The target is a beta-barrel domain-containing protein from Oryza, annotated as resembling the retrovirus-related Pol polyprotein from transposon TNT 1-94.

Target sequence, possibly a single domain: MLRLFTQIQQYLMVLIALPIPRVITQPTHPLSVFGPRLERDGTVEFQLVLDSGASMHVVGDYRILREVNLFNVHSWATLPDKSQLRVVGIGVIEMDGFRIPNVSLVEGLRKNLISVSQLDRDHGLCSCFRKRMCEVMTAGGTVVGGAILEDDNLYLLRYLEVPKPDETDP

Starting minibinder, 71 residues: GYKLTFSVQEDGPDGKIYEYALEFATDDLMIEFLDMYFENVDEVSGDELIELINEFIEENKDDIDAEVEIN

Computed backbone of the complex, before any changes:
């Protein structure tokens, strides 16, 4: 159940109620310059939206996940139109330019959302939006990710490598 | 790498739980497995799903490192 219901419902309705053209969101999309998973001929491009309204990282496509745990007992994600989709697992986005842990797999979801609030909550990463760009940074100021505002008014991640926890704490 | 964990219960009230931990040599093989899994998980029985999983592992045994615990 989403915590910021009104705000997330409105934002999700904009993203989900504006159906991404199948050409853009389907496995046949062109490869991203920032290197989503790259395969030989016919490689599928995926898009990750950096989303300030999402309460958690969600993807609808297990092809972009690694280190996957599939759930026996499913929870439910509620969409802006009140419909519900099953949360069927959790995994890691891991490919060239991307490492994003704790990503929920949502059956039937047509968009991949990376949550600004989860990055903050789980990793202490801040997101700084300016001049049609976003930089994702550690508390120490190291830039670990970047997104660019595209013509469809979505911030698309170009890269994001969430730091692994150090084995050595102060 | 290309790691996947999940469990499947045998049919029946006393069915045992097969706990799988798989590591795939390639992402294409893991995707192929997940395609099979999601095509069947809601359509076949637990016993049938276990059989499909075990057959997939055996057919690809050189490229899958499988650990299975039965409880």
């Amino acid at each position: 159940m989403l915590r910021l219901f009104t705000q997330i419902q409105q934002y999700l309705m904009v993203l989900i109620a504006l159906p991404i053209p199948r050409v853009i969101t389907q496995p046949t999309h062109p490869l991203s310059v920032f290197g989503p998973r790259l395969e030989r001929d016919g490689t599928v491009e995926f898009q990750l939206v950096l989303d300030s309204g999402a309460s958690m990282h969600v993807v609808g496509d297990y092809r972009i996940l690694r280190e996957v745990n599939l759930f026996n007992v499913h929870s439910w994600a509620t969409l802006p139109d009140k419909s519900q989709l099953r949360v069927v697992g959790i995994g890691v986005i891991e490919m060239d330019g991307f490492r994003i842990p704790n990503v929920s797999l949502v059956e039937g979801l047509r968009k991949n959302l990376i949550s600004v609030s989860q990055l903050d909550r789980d990793h202490g990463l801040c997101s700084c939006f300016r001049k049609r760009m976003c930089e994702v940074m550690t508390a120490g100021g190291t830039v670990v990710g970047g997104a660019i505002l595209e013509d469809d008014n979505l911030y698309l991640l170009r890269y994001l490598e969430v730091p692994k926890p150090d084995e050595t704490d102060p | 790498g290309y790691k996947l964990t999940f469990s499947v219960q045998e049919d029946g009230p006393d069915g045992k739980i097969y706990e799988y931990a798989l590591e795939f040599a390639t992402d294409d093989l893991m995707i192929e497995f997940l395609d099979m899994y999601f095509e069947n998980v809601d359509e076949v029985s637990g016993d049938e799903l276990i059989e499909l999983i075990n057959e997939f592992i055996e057919e690809n045994k050189d490229d899958i490192d499988a650990e299975v615990e039965i409880n």

The site centered on a target strand carrying V68, N69 and L70, which paired with the binder's first strand through backbone hydrogen bonds. The binder's first helix lay against target Y62, R63, R66, L70, V88 and L105. All structures and outcomes here were computed rather than measured, and real binding may differ. Each candidate was made from the parent, the best design up to that point.

The first candidate combined Y2F, at a loop residue touching target R66, with F38W, at a helix residue nestled among target Y62, L70, V88 and L105. It scored far below the parent and could not be placed reliably on the target. Tryptophan may have been too bulky for that hydrophobic patch, although Y2F could also have contributed.

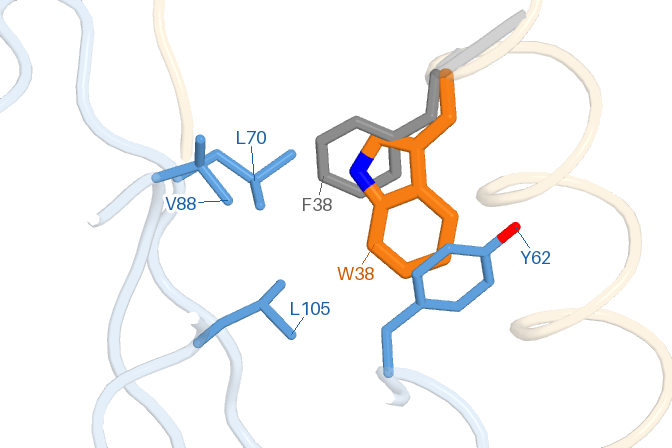
F38W is overlaid on the parent's pose beside target Y62, L70, V88 and L105, with the old side chain gray, the new one orange and target residues blue. Only one of the repeated predictions is pictured each time, with dashes for its possible hydrogen bonds; the text goes by what most predictions agree on, which may be fewer bonds.

F6W and L34E changed a strand residue resting on target L70 and a helix residue resting on target Y62. The pair was computed to be strongly unfavorable, and its binding mode was uncertain. Crowding by the larger ring and partial burial of a charge were both plausible causes.

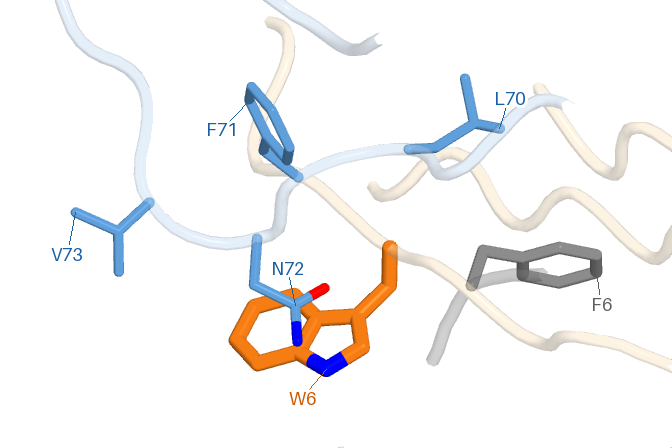
F6W is overlaid on the parent's pose near target L70, F71, N72 and V73.

Next came D28E and M30Y, both in the helix. Binder D28 had no stable target partner, while M30 leaned on target R66. The modelled interaction got stronger, and both replacements entered the parent. Y30 hydrogen-bonded to the backbone of target L65, E28 remained unengaged, and binder D27 stopped packing against target R66 but kept their salt bridge. The new hydrogen bond was a possible explanation, though M30Y was not tested alone.

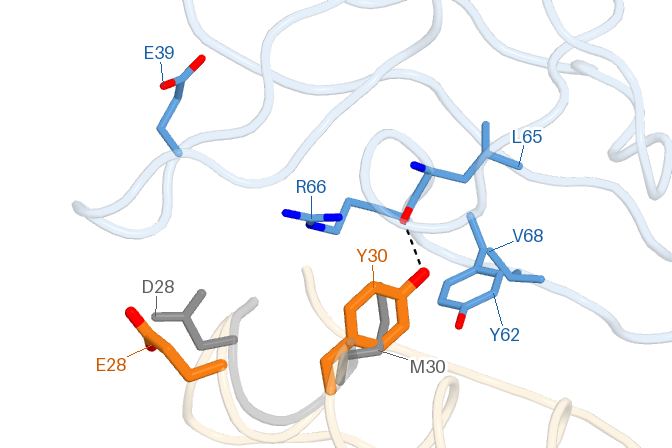
M30Y and D28E are shown with target E39, Y62, L65, R66 and V68.

Y30R replaced that tyrosine, and I31M altered its neighbor, which touched target R63. This candidate was much inferior by the score. Both new residues kept the earlier contacts, but R30 brought a positive charge close to target R66, and binder T5 lost a backbone hydrogen bond to target N69. Repulsion between the arginines may have been responsible.

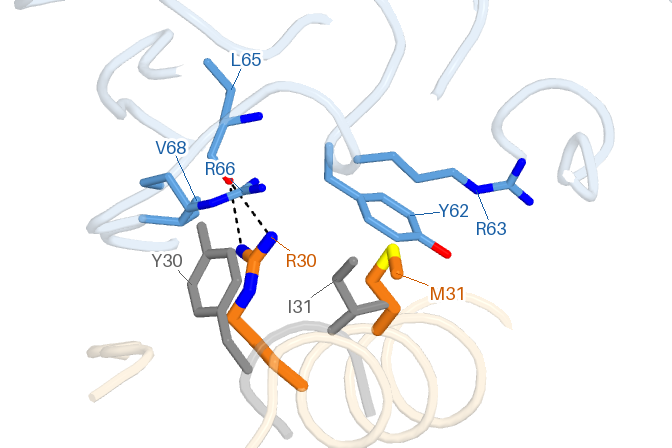
Y30R and I31M appear with target Y62, R63, L65, R66 and V68.

F6I, at a contact with target L70, came with D42F, at a loop aspartate that formed a salt bridge with target R86 but sat near the negative target E107. The result fell far below the parent's score. I6 still touched target L70, and F42 spread over target H74, R86, V88 and E107. That packing perhaps could not repay the missing salt bridge, especially as binder K3 and T5 also lost contacts.

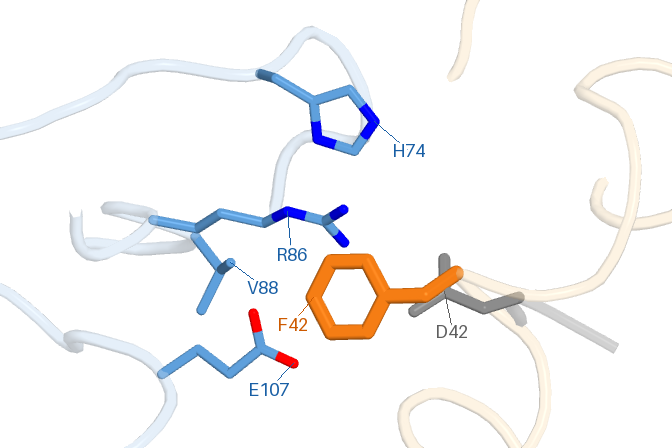
D42F is shown among target H74, R86, V88 and E107.

D42N revisited that salt bridge, together with T5V at a threonine hydrogen-bonded to target N69. The predicted interaction became much weaker. V5 preserved the strand pairing but lost the bonds to target N69, while N42 hydrogen-bonded to target R86 and E107. Relieving the repulsion was apparently worth less than the threonine hydroxyl, the aspartate charge or both.

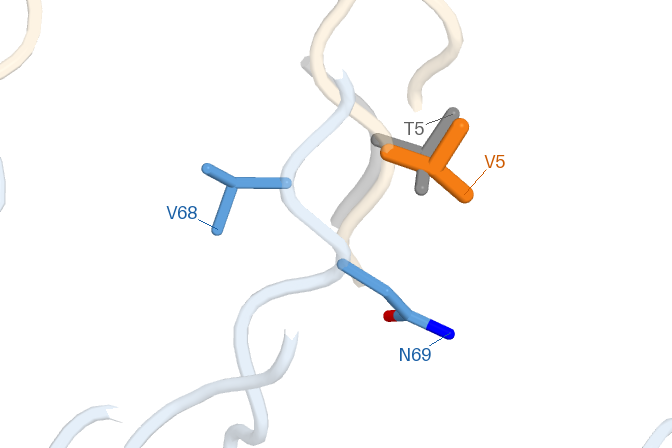
T5V appears beside target V68 and N69.

In the candidate with L4F and L34N, the outgoing leucines had covered target V68 and L70, and target Y62, respectively. It scored far lower, with no dependable placement on the target. Like glutamate before it, asparagine put a polar group at a hydrophobic contact, though the larger F4 might equally have disturbed the fit.

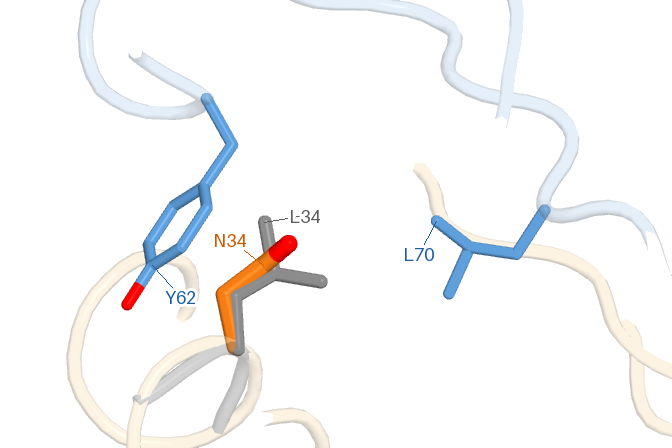
L34N is overlaid on the parent's pose with target Y62 and L70.

D27E lengthened the acid paired with target R66, and F38Y added a hydroxyl to the ring in the hydrophobic patch. Together they were computed to be highly unfavorable. E27 kept the salt bridge, and Y38 kept its packing while hydrogen-bonding to the backbone of target V88. Binder L34 gained contact with target L70 as binder L4 lost it, and T5 lost its backbone bond to target N69. These shifts did not clearly explain the drop, but stripping water from the hydroxyl may have been costly.

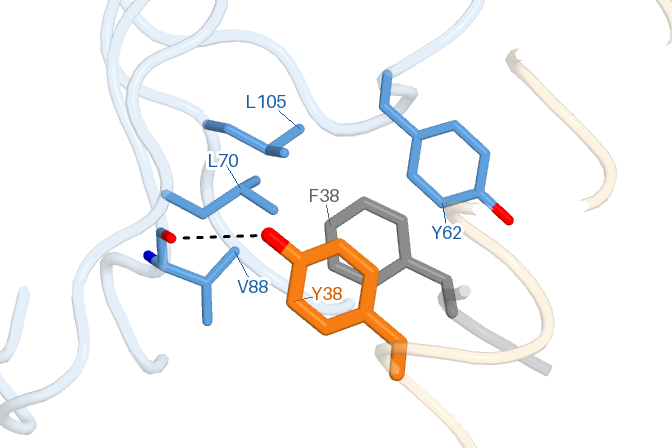
F38Y is shown with target Y62, L70, V88 and L105.

Y30Q and Y37R exchanged two helix tyrosines, one bonded to the backbone of target L65 and the other lying on target L70. By the score, the candidate was greatly inferior, and its position was unresolved. Glutamine may have lacked tyrosine's reach, and arginine was probably a poor partner for a leucine.

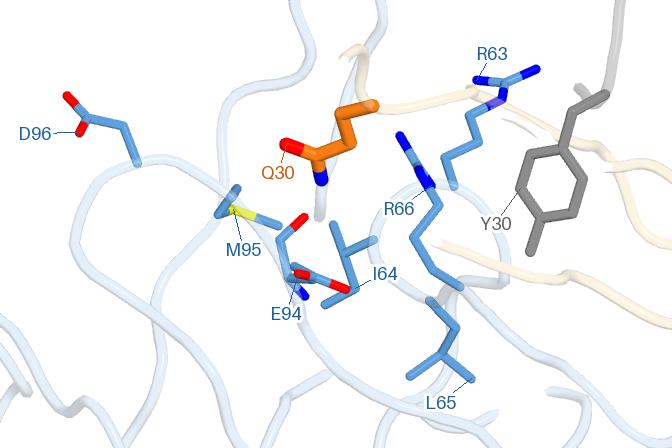
Y30Q is overlaid on the parent's pose near target R63 to R66 and E94 to D96.

L4W enlarged the side chain on target V68 and L70, while F38V shrank the one in the hydrophobic patch. The modelled interaction weakened sharply, and no trustworthy arrangement emerged. Tryptophan could have crowded the paired strands, and valine could have left the patch underfilled.

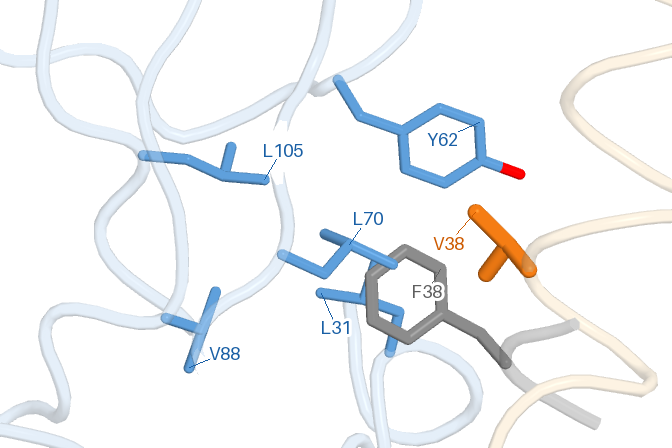
F38V appears with target L31, Y62, L70, V88 and L105.

Q9K, at a strand position without a lasting target contact, was tried with D27E, at the salt bridge to target R66. This candidate scored above the parent and succeeded it. K9 found no steady partner, E27 only grazed target R63, and T5 lost its backbone bond to target N69, so the contacts did not explain the gain. The result did suggest that F38Y had been the harmful member of the earlier D27E pair.

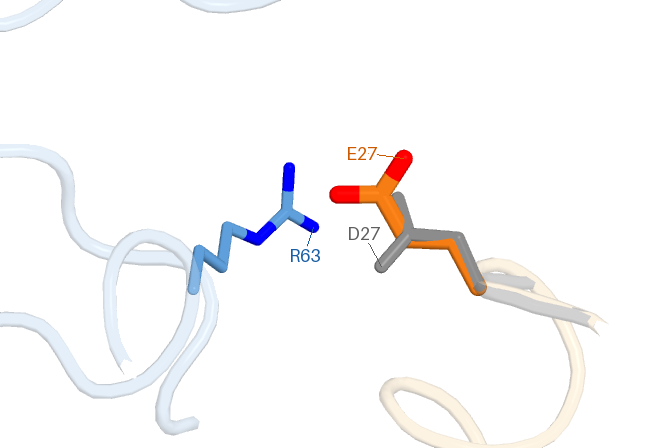
D27E is shown near target R63, with the earlier binder overlaid on the new pose.

F6K returned to the strand phenylalanine on target L70, alongside E39H at a helix position with no regular target contact. The candidate scored far below the parent, and where it sat on the target was unclear. A charged lysine was probably ill suited to covering leucine, though a cost from E39H could not be excluded.

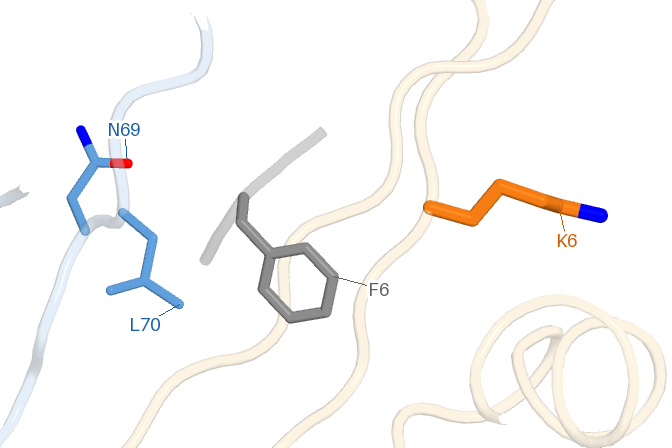
F6K is overlaid on the parent's pose beside target N69 and L70.

L4Y and Y37F changed residues then touching target V68 and L70, respectively. The combination was computed to be very unfavorable. F37 held its contact, but the binder shifted, bringing Y4 onto target R66 and Y2 against target E67, V92 and E94. Strand-pairing bonds to target V68 and L70 were lost, as was the bond from binder T5 to target N69. As with phenylalanine and tryptophan, a ring at binder position 4 seemed too large.

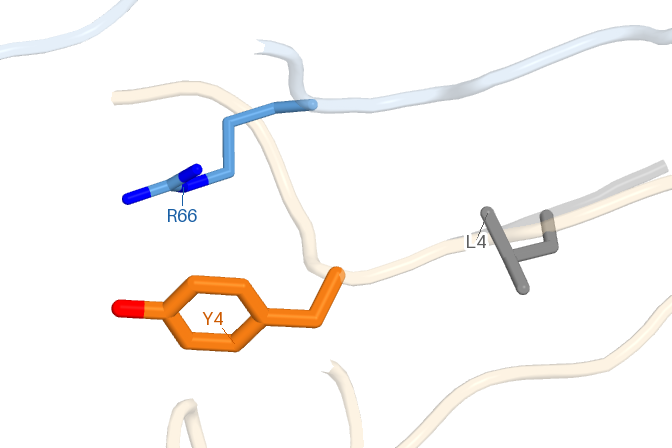
L4Y is shown beside target R66, with the earlier binder overlaid on the new pose.

F33A in the first helix was paired with E67D in the binder's third strand, and neither original residue consistently touched the target. The candidate was superior by the score and became the parent. A33 and D67 were likewise unengaged, but binder S7 gained a backbone hydrogen bond to target N72. A small adjustment of the binder's fold may have helped, though neither replacement could be credited alone.

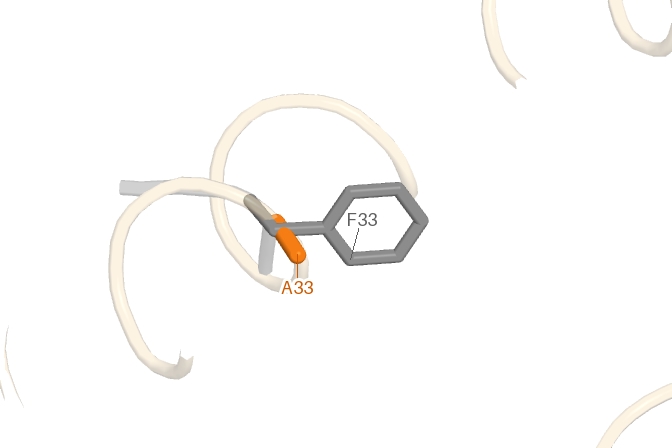
F33A is shown with no target residue near enough to draw.

E28D restored the starting aspartate in the first helix, and L52K placed a lysine in the second, both at positions lacking a stable target partner. The score was essentially unchanged, so the parent was kept. Neither new side chain formed a lasting target contact, which may explain the neutral result.

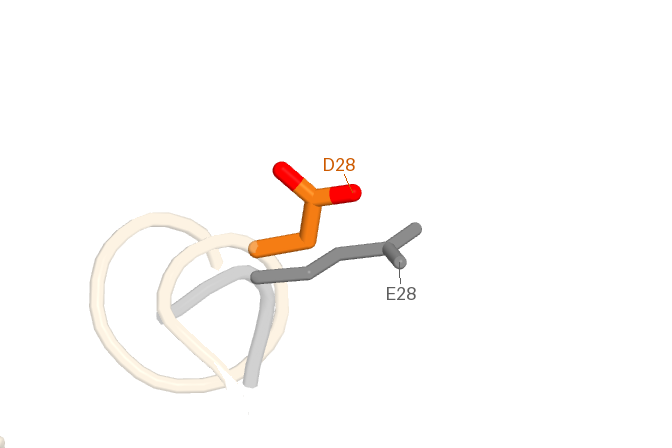
E28D appears without any nearby target residue.

The best design carried Q9K, D27E, D28E, M30Y, F33A and E67D. It scored far above the starting minibinder, and its interface was predicted with confidence.

Final sequence: GYKLTFSVKEDGPDGKIYEYALEFATEELYIEALDMYFENVDEVSGDELIELINEFIEENKDDIDADVEIN

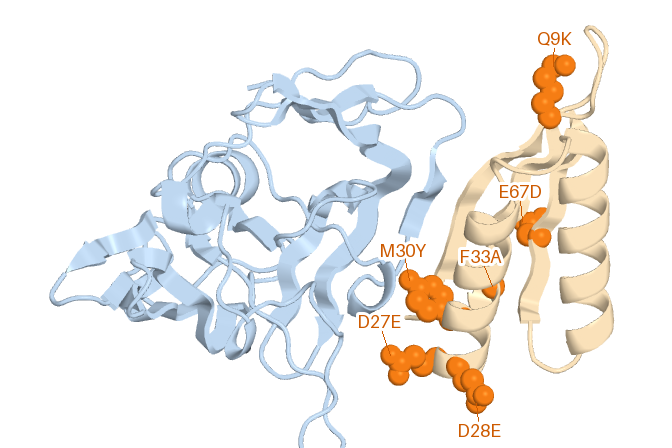
The final complex is shown with the target pale blue, the binder pale orange and the side chains that differ from the start as orange spheres.

For this target, the predictions favored a binder strand paired through K3 and T5 with the backbone of target E67, V68 and L70. Along that strand, they favored a medium-sized aliphatic residue at position 4, a hydroxyl at 5 for target N69, and phenylalanine at 6 over target L70. On the binder's helix, they favored phenylalanine at 38 among target Y62, L70, V88 and L105, supported by hydrophobic L34 and aromatic Y37, with tyrosine at 30 reaching the backbone of target L65. Acidic binder residues E27, D35 and D42 surrounded this core, forming salt bridges in the final model with target R66, R63 and R86, respectively.

Because replacements came in pairs, the cautions remained inferences. The predictions argued against rings at binder position 4, polar side chains at 34, changes of size or polarity at 6 and 38, arginine at 30 or 37, and loss of the negative charge at 42.